Scientist: What surface does this antibody Fv cover on its target, a DUF6883 domain-containing protein from Chromatiaceae?

Target: MRLPNANRAAIRPEKITHYLLSDDHPAGRHKARFFRACGFSKAAWKQLEAALLQHAVEHPVYEEQSTPFGVSYAIDGPLPSPDGRAPSIRAIWFLESGQNAPQFVTAYPLKARRN

Starting Fv: VH: EVQLQQSGPELVQPGASVKISCKTSGYPFTELDIHWVKQSHGKSLEWIGGIIPEYAIASYKQSFKDKATLTVDKSSSTAYMELNSLTSEDSAVYYCATESADYWGQGTLVTVSA VL: DILLTQSPAILSVSPGERVSFSCRASQSVGDFLHWFQQRINGSPRLLIEYANKLQSGIPSRFSGSGSGTDFTLTINSVESEDIADYYCQQSLSHPPTFGSGTKLEIK

Predicted complex (target, then binder):
């Protein structure tokens, strides 16, 4: 299964600049350290935006969770990064009931898988 | 400064359920991810699960998926964990903490009577 | 899940001694390894973030080192107030996991 309406997916800029790439955010600073170590930067924050949007298009939904207000989608897969790595991440998207554009919620690294 | 205030100790019978609260202050609630941690006597800390309050999106360690239920009430800036079908192995101190683990609640002792 | 193994389970030392706590990860966690102190009846307290970054308000006798899989917490001159359990925690890979802990006792 793929993210519904993935071509309409949206990310609020503050989710990237204030949360995923912010050293000051109490919930996000470990994520910020991770993404910065992969070569993403606040000054070029649109690189992370584009990478997350492409990740949502390229990878299948790992898990969906229904809520009273919509459905969340967890998407697992490698995230091509400026430092040349492609670490595995989970990205969480939310599609509100009656809306057609999934909204970005969060992303975080996953344990490297051995094949 | 983020502060986490948990509900008081619980003494319950086997088979019952308990609901522990974690009230937050000092930062916007919907921007905090709240984690729950179990500590049995003489044992280490064990991550139970976490919740993203913005959309009430919960995730759980596999061993707790049938034991714990995480919810939030945004209007009171409070996270909850419900533990069901209690046994003596559920007797522990339960903590809520921020995702980065720099702020912790004071802990809630749950004692399941024999 | 990433397993964190702490050794030894118990350290028993005299005041003023130097002590080291070991934490070993089952796979690399880079520098996403953090150390916590828990005194009796207390909540965990963050001492060191990212292997070696001492938190504000923590005495300078505490230090951390290591990266990848092998990490060390050191107290260079133990004081009686340091009686506690010490835990490592990794935050690189979801879910976060904690070590088994090391109890510090003062002779």
């Amino acid at each position: 299964m793929r993210l519904p309406n993935a071509n309409r997916a949206a990310i609020r800029p503050e989710k990237i600049t204030h949360y995923l790439l912010s050293d000051d955010h109490p919930a996000g600073r470990h994520k910020a350290r991770f993404f910065r170590a992969c070569g993403f930067s606040k000054a070029a924050w649109k690189q992370l935006e584009a990478a997350l949007l492409q990740h949502a298009v390229e990878h299948p939904v790992y898990e969906e969770q229904s809520t009273p207000f919509g459905v969340s989608y967890a998407i697992d897969g490698p995230l091509p990064s400026p430092d040349g790595r492609a670490p595995s991440i989970r990205a969480i998207w939310f599609l509100e009931s009656g809306q057609n554009a999934p909204q970005f919620v969060t992303a975080y690294p996953l344990k490297a898988r051995r094949n | 400064e983020v502060q986490l205030q948990q509900s008081g100790p619980e003494l319950v019978q086997p088979g019952a359920s308990v609901k522990i609260s974690c009230k937050t202050s000092g930062y916007p609630f919907t921007e905090l991810d709240i984690h729950w941690v179990k500590q049995s006597h003489g044992k280490s800390l064990e991550w139970i699960g976490g919740i993203i309050p913005e959309y009430a999106i919960a995730s759980y360690k596999q061993s707790f998926k049938d034991k714990a239920t995480l919810t939030v009430d945004k209007s009171s800036s409070t996270a909850y964990m419900e533990l069901n079908s209690l046994t003596s192995e559920d007797s522990a101190v339960y903590y809520c903490a921020t995702e980065s683990a720099d702020y912790w609640g004071q802990g809630t002792l749950v004692t399941v009577s024999a | 899940d990433i397993l964190l193994t702490q050794s030894p389970a118990i350290l028993s030392v005299s005041p003023g001694e130097r002590v080291s706590f070991s934490c070993r990860a089952s796979q690399s966690v880079g520098d996403f390894l953090h150390w916590f102190q828990q005194r009796i009846n207390g909540s965990p307290r963050l001492l060191i973030e990212y292997a070696n970054k001492l938190q504000s308000g923590i005495p300078s006798r505490f230090s951390g080192s290591g990266s990848g899989t092998d990490f060390t917490l050191t107290i260079n001159s133990v004081e009686s107030e340091d009686i506690a359990d010490y835990y490592c925690q990794q935050s690189l890979s979801h879910p976060p996991t904690f070590g088994s802990g090391t109890k510090l006792e003062i002779k």

Colleague: It covers a basic helix bearing R29, K31 and R33, the preceding loop, a hydrophobic strand patch around V105, and the stretch from Y108 to K111. Binder residues carry HC or LC, for heavy or light chain; the rest are the target's. Numbering is sequential along each chain. All structures and outcomes here are predictions, with no affinity measurements behind them.

Scientist: What comes of HC D to E at position 33 and HC S to D at position 100?

Colleague: This design is expected to be a stronger binder and becomes the incumbent. In CDR-H1, HC E33 keeps the K31 salt bridge but leaves A27. In CDR-H3, HC D100 trades a hydrogen bond to P26's backbone for bonds to the backbone of G28, R29 and H30, plausibly capping the helix.

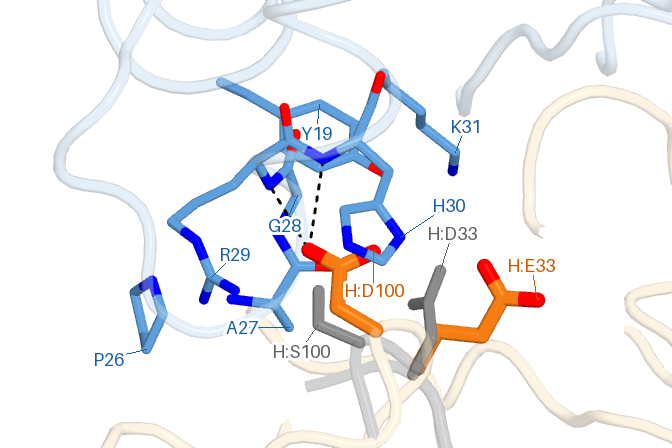
HC S to D at position 100 and D to E at position 33 near P26 through K31, with old side chains gray, new ones orange and target residues blue. In every panel, a dashed line is a polar contact in that particular model; some don't hold up in repeat predictions, and the text doesn't count them.

Scientist: And HC D to S at position 100, with LC D to N at position 31?

Colleague: That is inferior by the score. HC S100 gives up the helix bonds and returns to P26, while neutral LC N31 in CDR-L1 loses the R33 salt bridge. Either loss could matter.

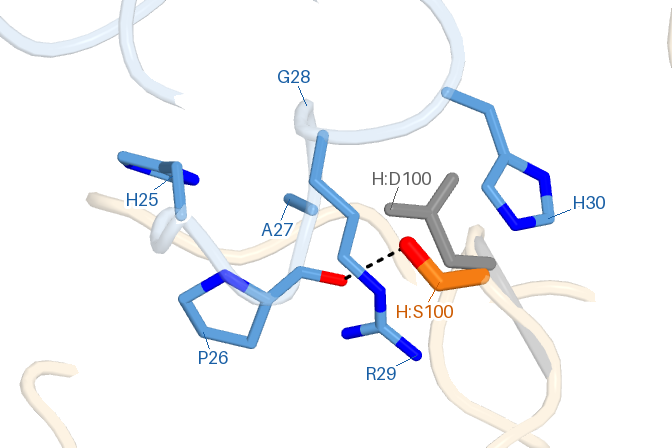
HC D to S at position 100, beside H25 through H30.

Scientist: What about HC D to S at position 100, with LC S to Y at position 93?

Colleague: Superior by the score, so both carry forward. HC S100 hydrogen-bonds to P26 and H30. In CDR-L3, LC Y93 exchanges a bond to K111's backbone for packing along P109, L110 and K111. That broad contact may explain the gain, though it isn't isolated.

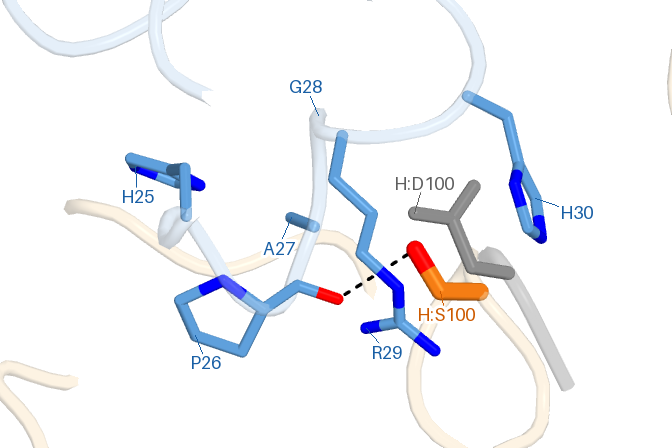
HC D to S at position 100, with P26, R29 and H30.

Scientist: Next, LC F to L at position 32 and LC P to Y at position 96?

Colleague: We expect a stronger binder, and it becomes the incumbent. LC L32 stays against H30 and R33 but releases F34, and LC position 96 has no persistent target contact either way. LC E49 replaces LC Y50 in hydrogen-bonding H30. These contacts offer no clear explanation.

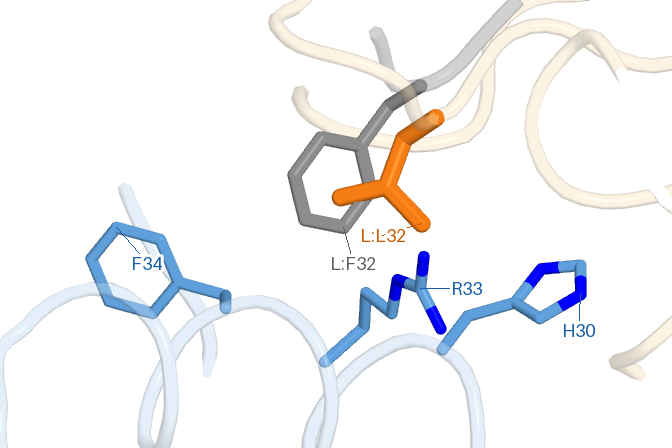
LC F to L at position 32, near H30, R33 and F34.

Scientist: How about HC S to T at position 100, with LC Y to D at position 93?

Colleague: A much weaker binder is expected. HC T100 retains serine's contacts and adds A27, whereas LC D93 loses P109. A short, charged side chain probably suits that nonpolar ring poorly, although threonine may contribute too.

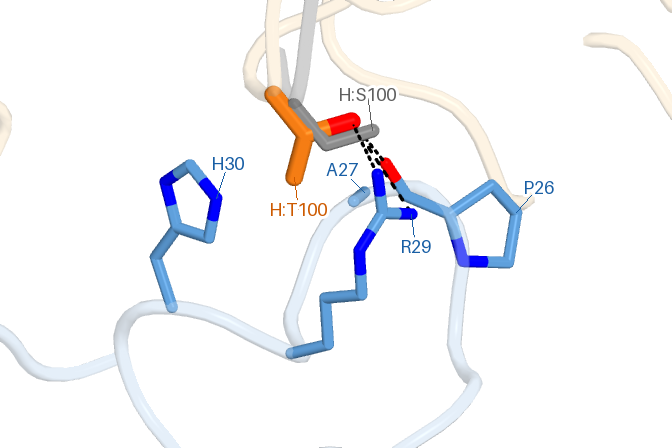
HC S to T at position 100, among P26, A27, R29 and H30.

Scientist: And LC Y to L at position 50, with LC Y to E at position 93?

Colleague: By the score, it is inferior. In CDR-L2, LC L50 loses H30 packing and the bond to R29's backbone. LC E93 keeps only K111. Both changes remove aromatic surface, a plausible cost.

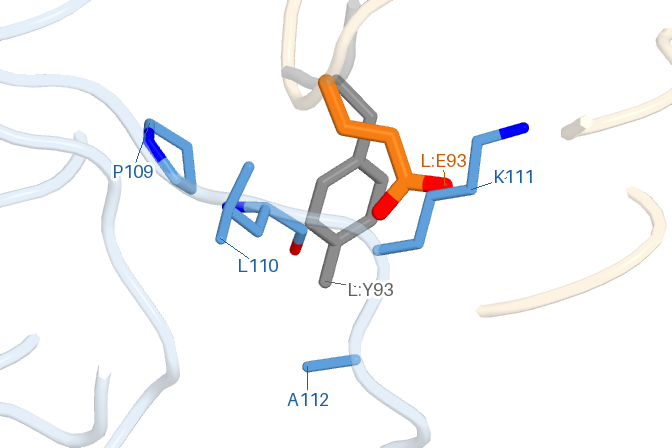
LC Y to E at position 93, beside P109 through A112.

Scientist: Take HC I to L at position 52, HC A to D at position 58 and LC Y to S at position 93.

Colleague: That design is far inferior by the score. In CDR-H2, HC L52 shifts from V105 to T106, and HC D58 still bonds to Q65. LC S93 merely grazes P109, and HC K65 loses its salt bridge to E63. The damage may be shared.

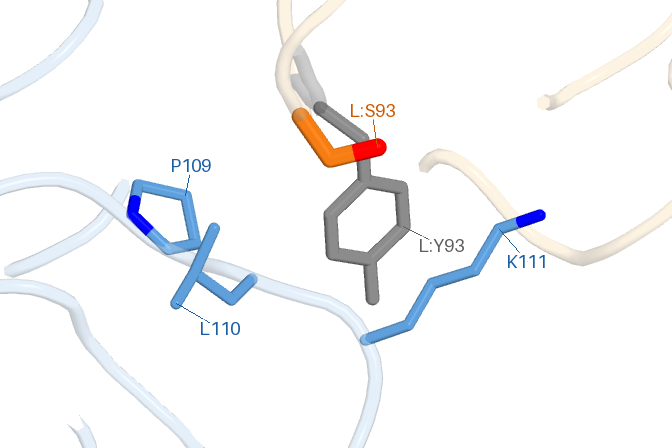
LC Y to S at position 93, with P109, L110 and K111.

Scientist: What of HC L to E at position 32 and HC E to L at position 33?

Colleague: It is expected to bind more weakly. HC E32 leaves P26 for Y19, H25 and A27, but HC L33 cannot pair with K31. The new contacts apparently fail to compensate.

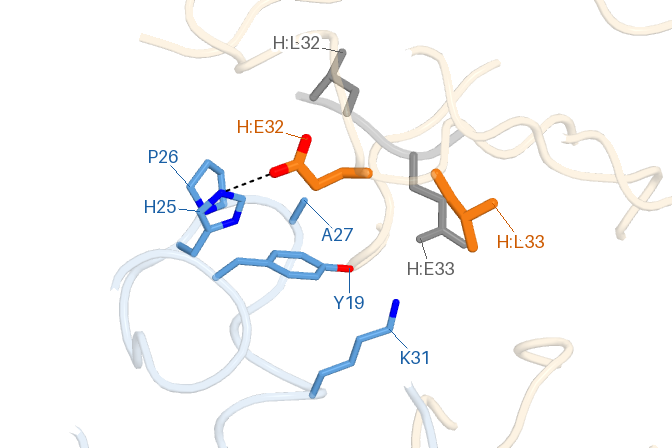
HC L to E at position 32 and E to L at position 33, near Y19, H25, P26 and K31.

Scientist: Then HC Y to L at position 55, with LC D to E at position 31?

Colleague: Inferior to the incumbent by the score. HC L55 still meets F94 and V105, and LC E31 still pairs with R33, so the contacts don't explain it.

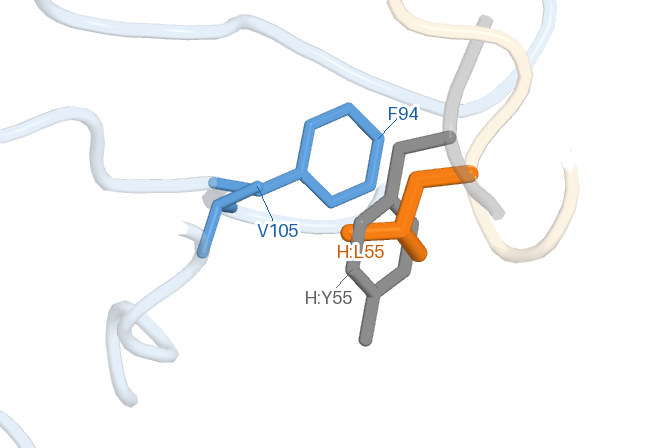
HC Y to L at position 55, beside F94 and V105.

Scientist: Consider HC P to T at position 53, HC S to A at position 100 and LC H to P at position 94.

Colleague: This is expected to be a stronger binder, and all three carry forward. HC A100 rests against R29 and H30 without serine's hydrogen bonds, and LC P94 keeps Y108. HC T53, like the proline, makes no lasting contact, but HC Y55, HC A56 and HC I57 gain T67, F69 and F94 respectively. Perhaps CDR-H2 settles differently, outweighing lost salt bridges to K15 and E63.

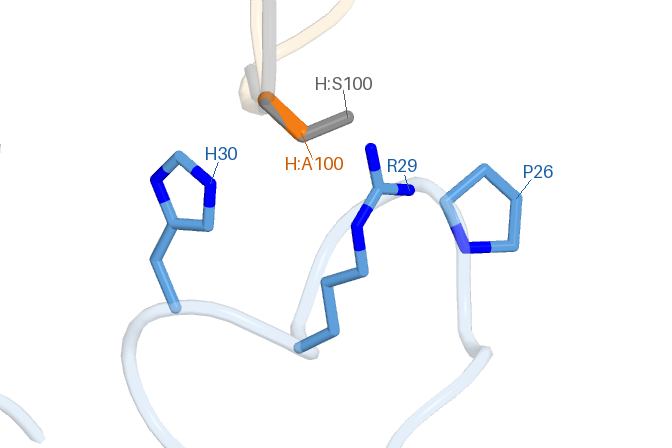
HC S to A at position 100, with P26, R29 and H30.

Scientist: And HC L to Y at position 32, with LC L to R at position 32?

Colleague: Expected binding is much weaker. HC Y32 moves from P26 to A27, and the T67 and F69 contacts vanish. LC R32 loses H30 and sits against R33, where like charges may repel.

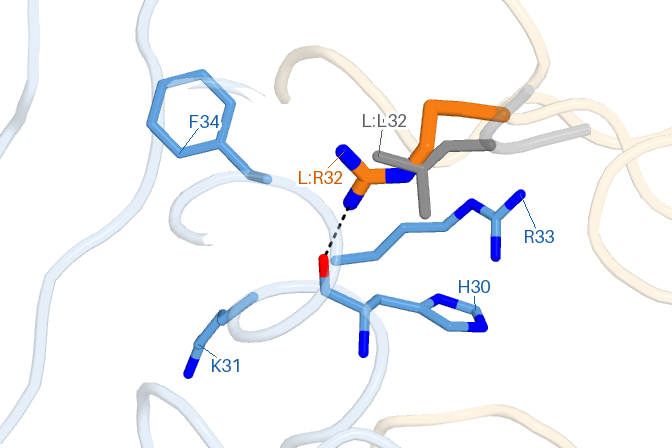
LC L to R at position 32, near H30, K31, R33 and F34.

Scientist: What about LC Q to Y at position 27 and LC H to T at position 34?

Colleague: About level by the score, so the incumbent stays. LC Y27 lies against K111 as glutamine does, while the smaller LC T34 hardly reaches H30, a loss this pairing seems to tolerate.

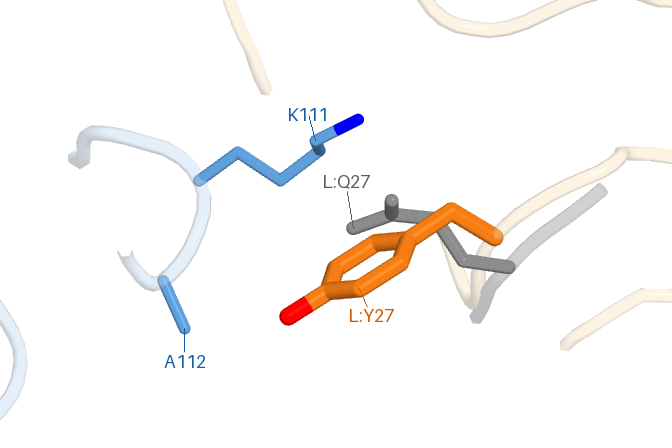
LC Q to Y at position 27, beside K111 and A112.

Scientist: How do HC Y to H at position 27 and LC S to A at position 91 fare?

Colleague: They give an expected weaker binder. HC H27 keeps P26, but LC A91 lacks the hydroxyl that bonds to H30. LC H34 picks up a bond there, possibly an inadequate substitute.

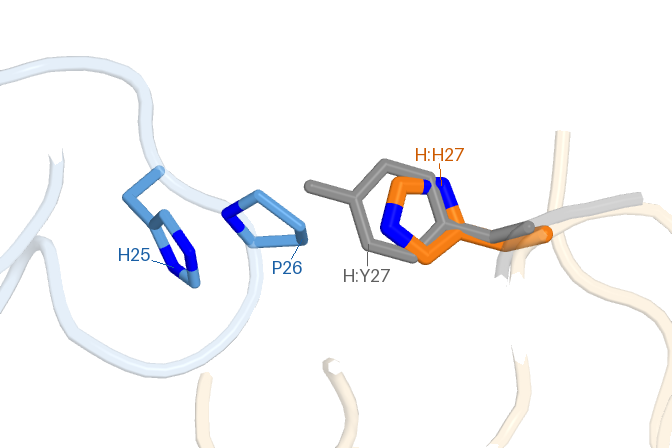
HC Y to H at position 27, with H25 and P26.

Scientist: And HC E to R at position 54, with HC A to S at position 100?

Colleague: Expected binding is about unchanged, and neither is kept. HC R54 forfeits the R12 salt bridge and only brushes F69. HC S100 regains the P26 bond but leaves R29. The effects may cancel, or each may be small.

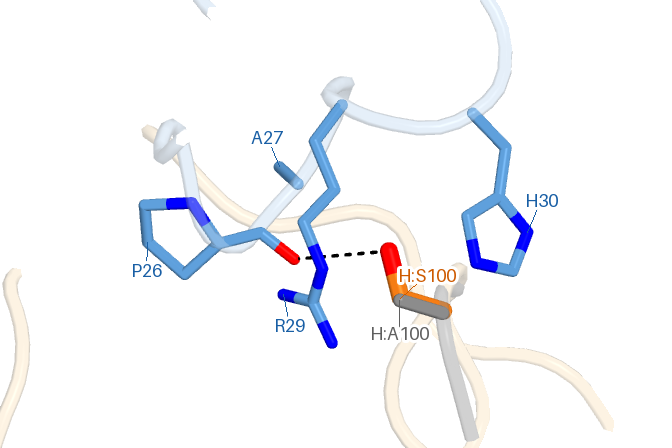
HC A to S at position 100, near P26, A27, R29 and H30.

Scientist: What about HC E to Q at position 99, with LC S to D at position 91?

Colleague: It is comparable by the score, leaving the incumbent in place. HC Q99 keeps A27 but loses the K31 salt bridge, while LC D91 preserves the H30 bond. New bonds from HC E31 to H25 and HC E33 to Y19 may compensate.

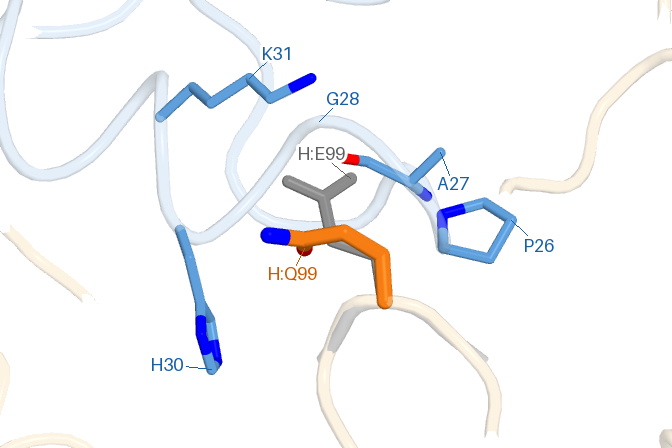
HC E to Q at position 99, with A27, H30 and K31.

Scientist: Which design is best overall?

Colleague: The incumbent, carrying HC E33, HC T53, HC A100, LC L32, LC Y93, LC P94 and LC Y96. It is expected to be a much stronger binder than the start.

Final Fv: VH: EVQLQQSGPELVQPGASVKISCKTSGYPFTELEIHWVKQSHGKSLEWIGGIITEYAIASYKQSFKDKATLTVDKSSSTAYMELNSLTSEDSAVYYCATEAADYWGQGTLVTVSA VL: DILLTQSPAILSVSPGERVSFSCRASQSVGDLLHWFQQRINGSPRLLIEYANKLQSGIPSRFSGSGSGTDFTLTINSVESEDIADYYCQQSLYPPYTFGSGTKLEIK

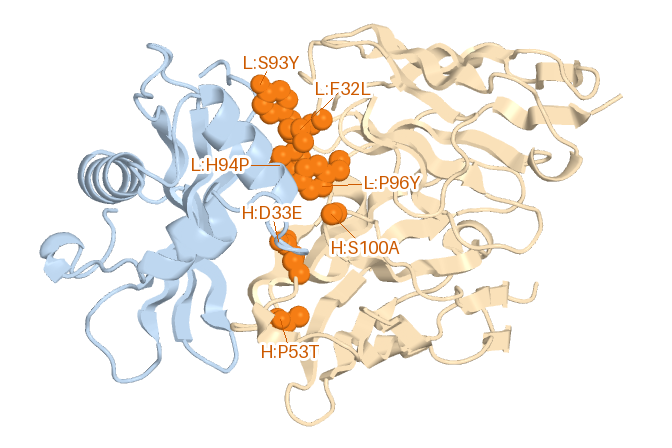
The final complex, with the target pale blue, the binder pale orange and side chains differing from the start as orange spheres.

Scientist: So what does this target want from a binder?

Colleague: Changes come in groups, so individual preferences are inferences. The predictions favor acids facing the basic helix: HC E33 at K31, LC D31 at R33, and the unvaried HC D102 and LC E49 at R29. Around H30, they favor leucine at LC position 32, tyrosine at LC position 50, a hydrogen-bonding side chain at LC position 91, and a small alanine or serine at HC position 100. On either side they favor hydrophobic packing, with LC Y93 along P109 to K111, and HC I52, HC Y55 and HC I57 over the strand patch.

The predictions disfavor designs that put small or acidic residues at LC position 93, replace the interface tyrosines with leucine, neutralize HC position 33 or LC position 31, or set arginine against R33.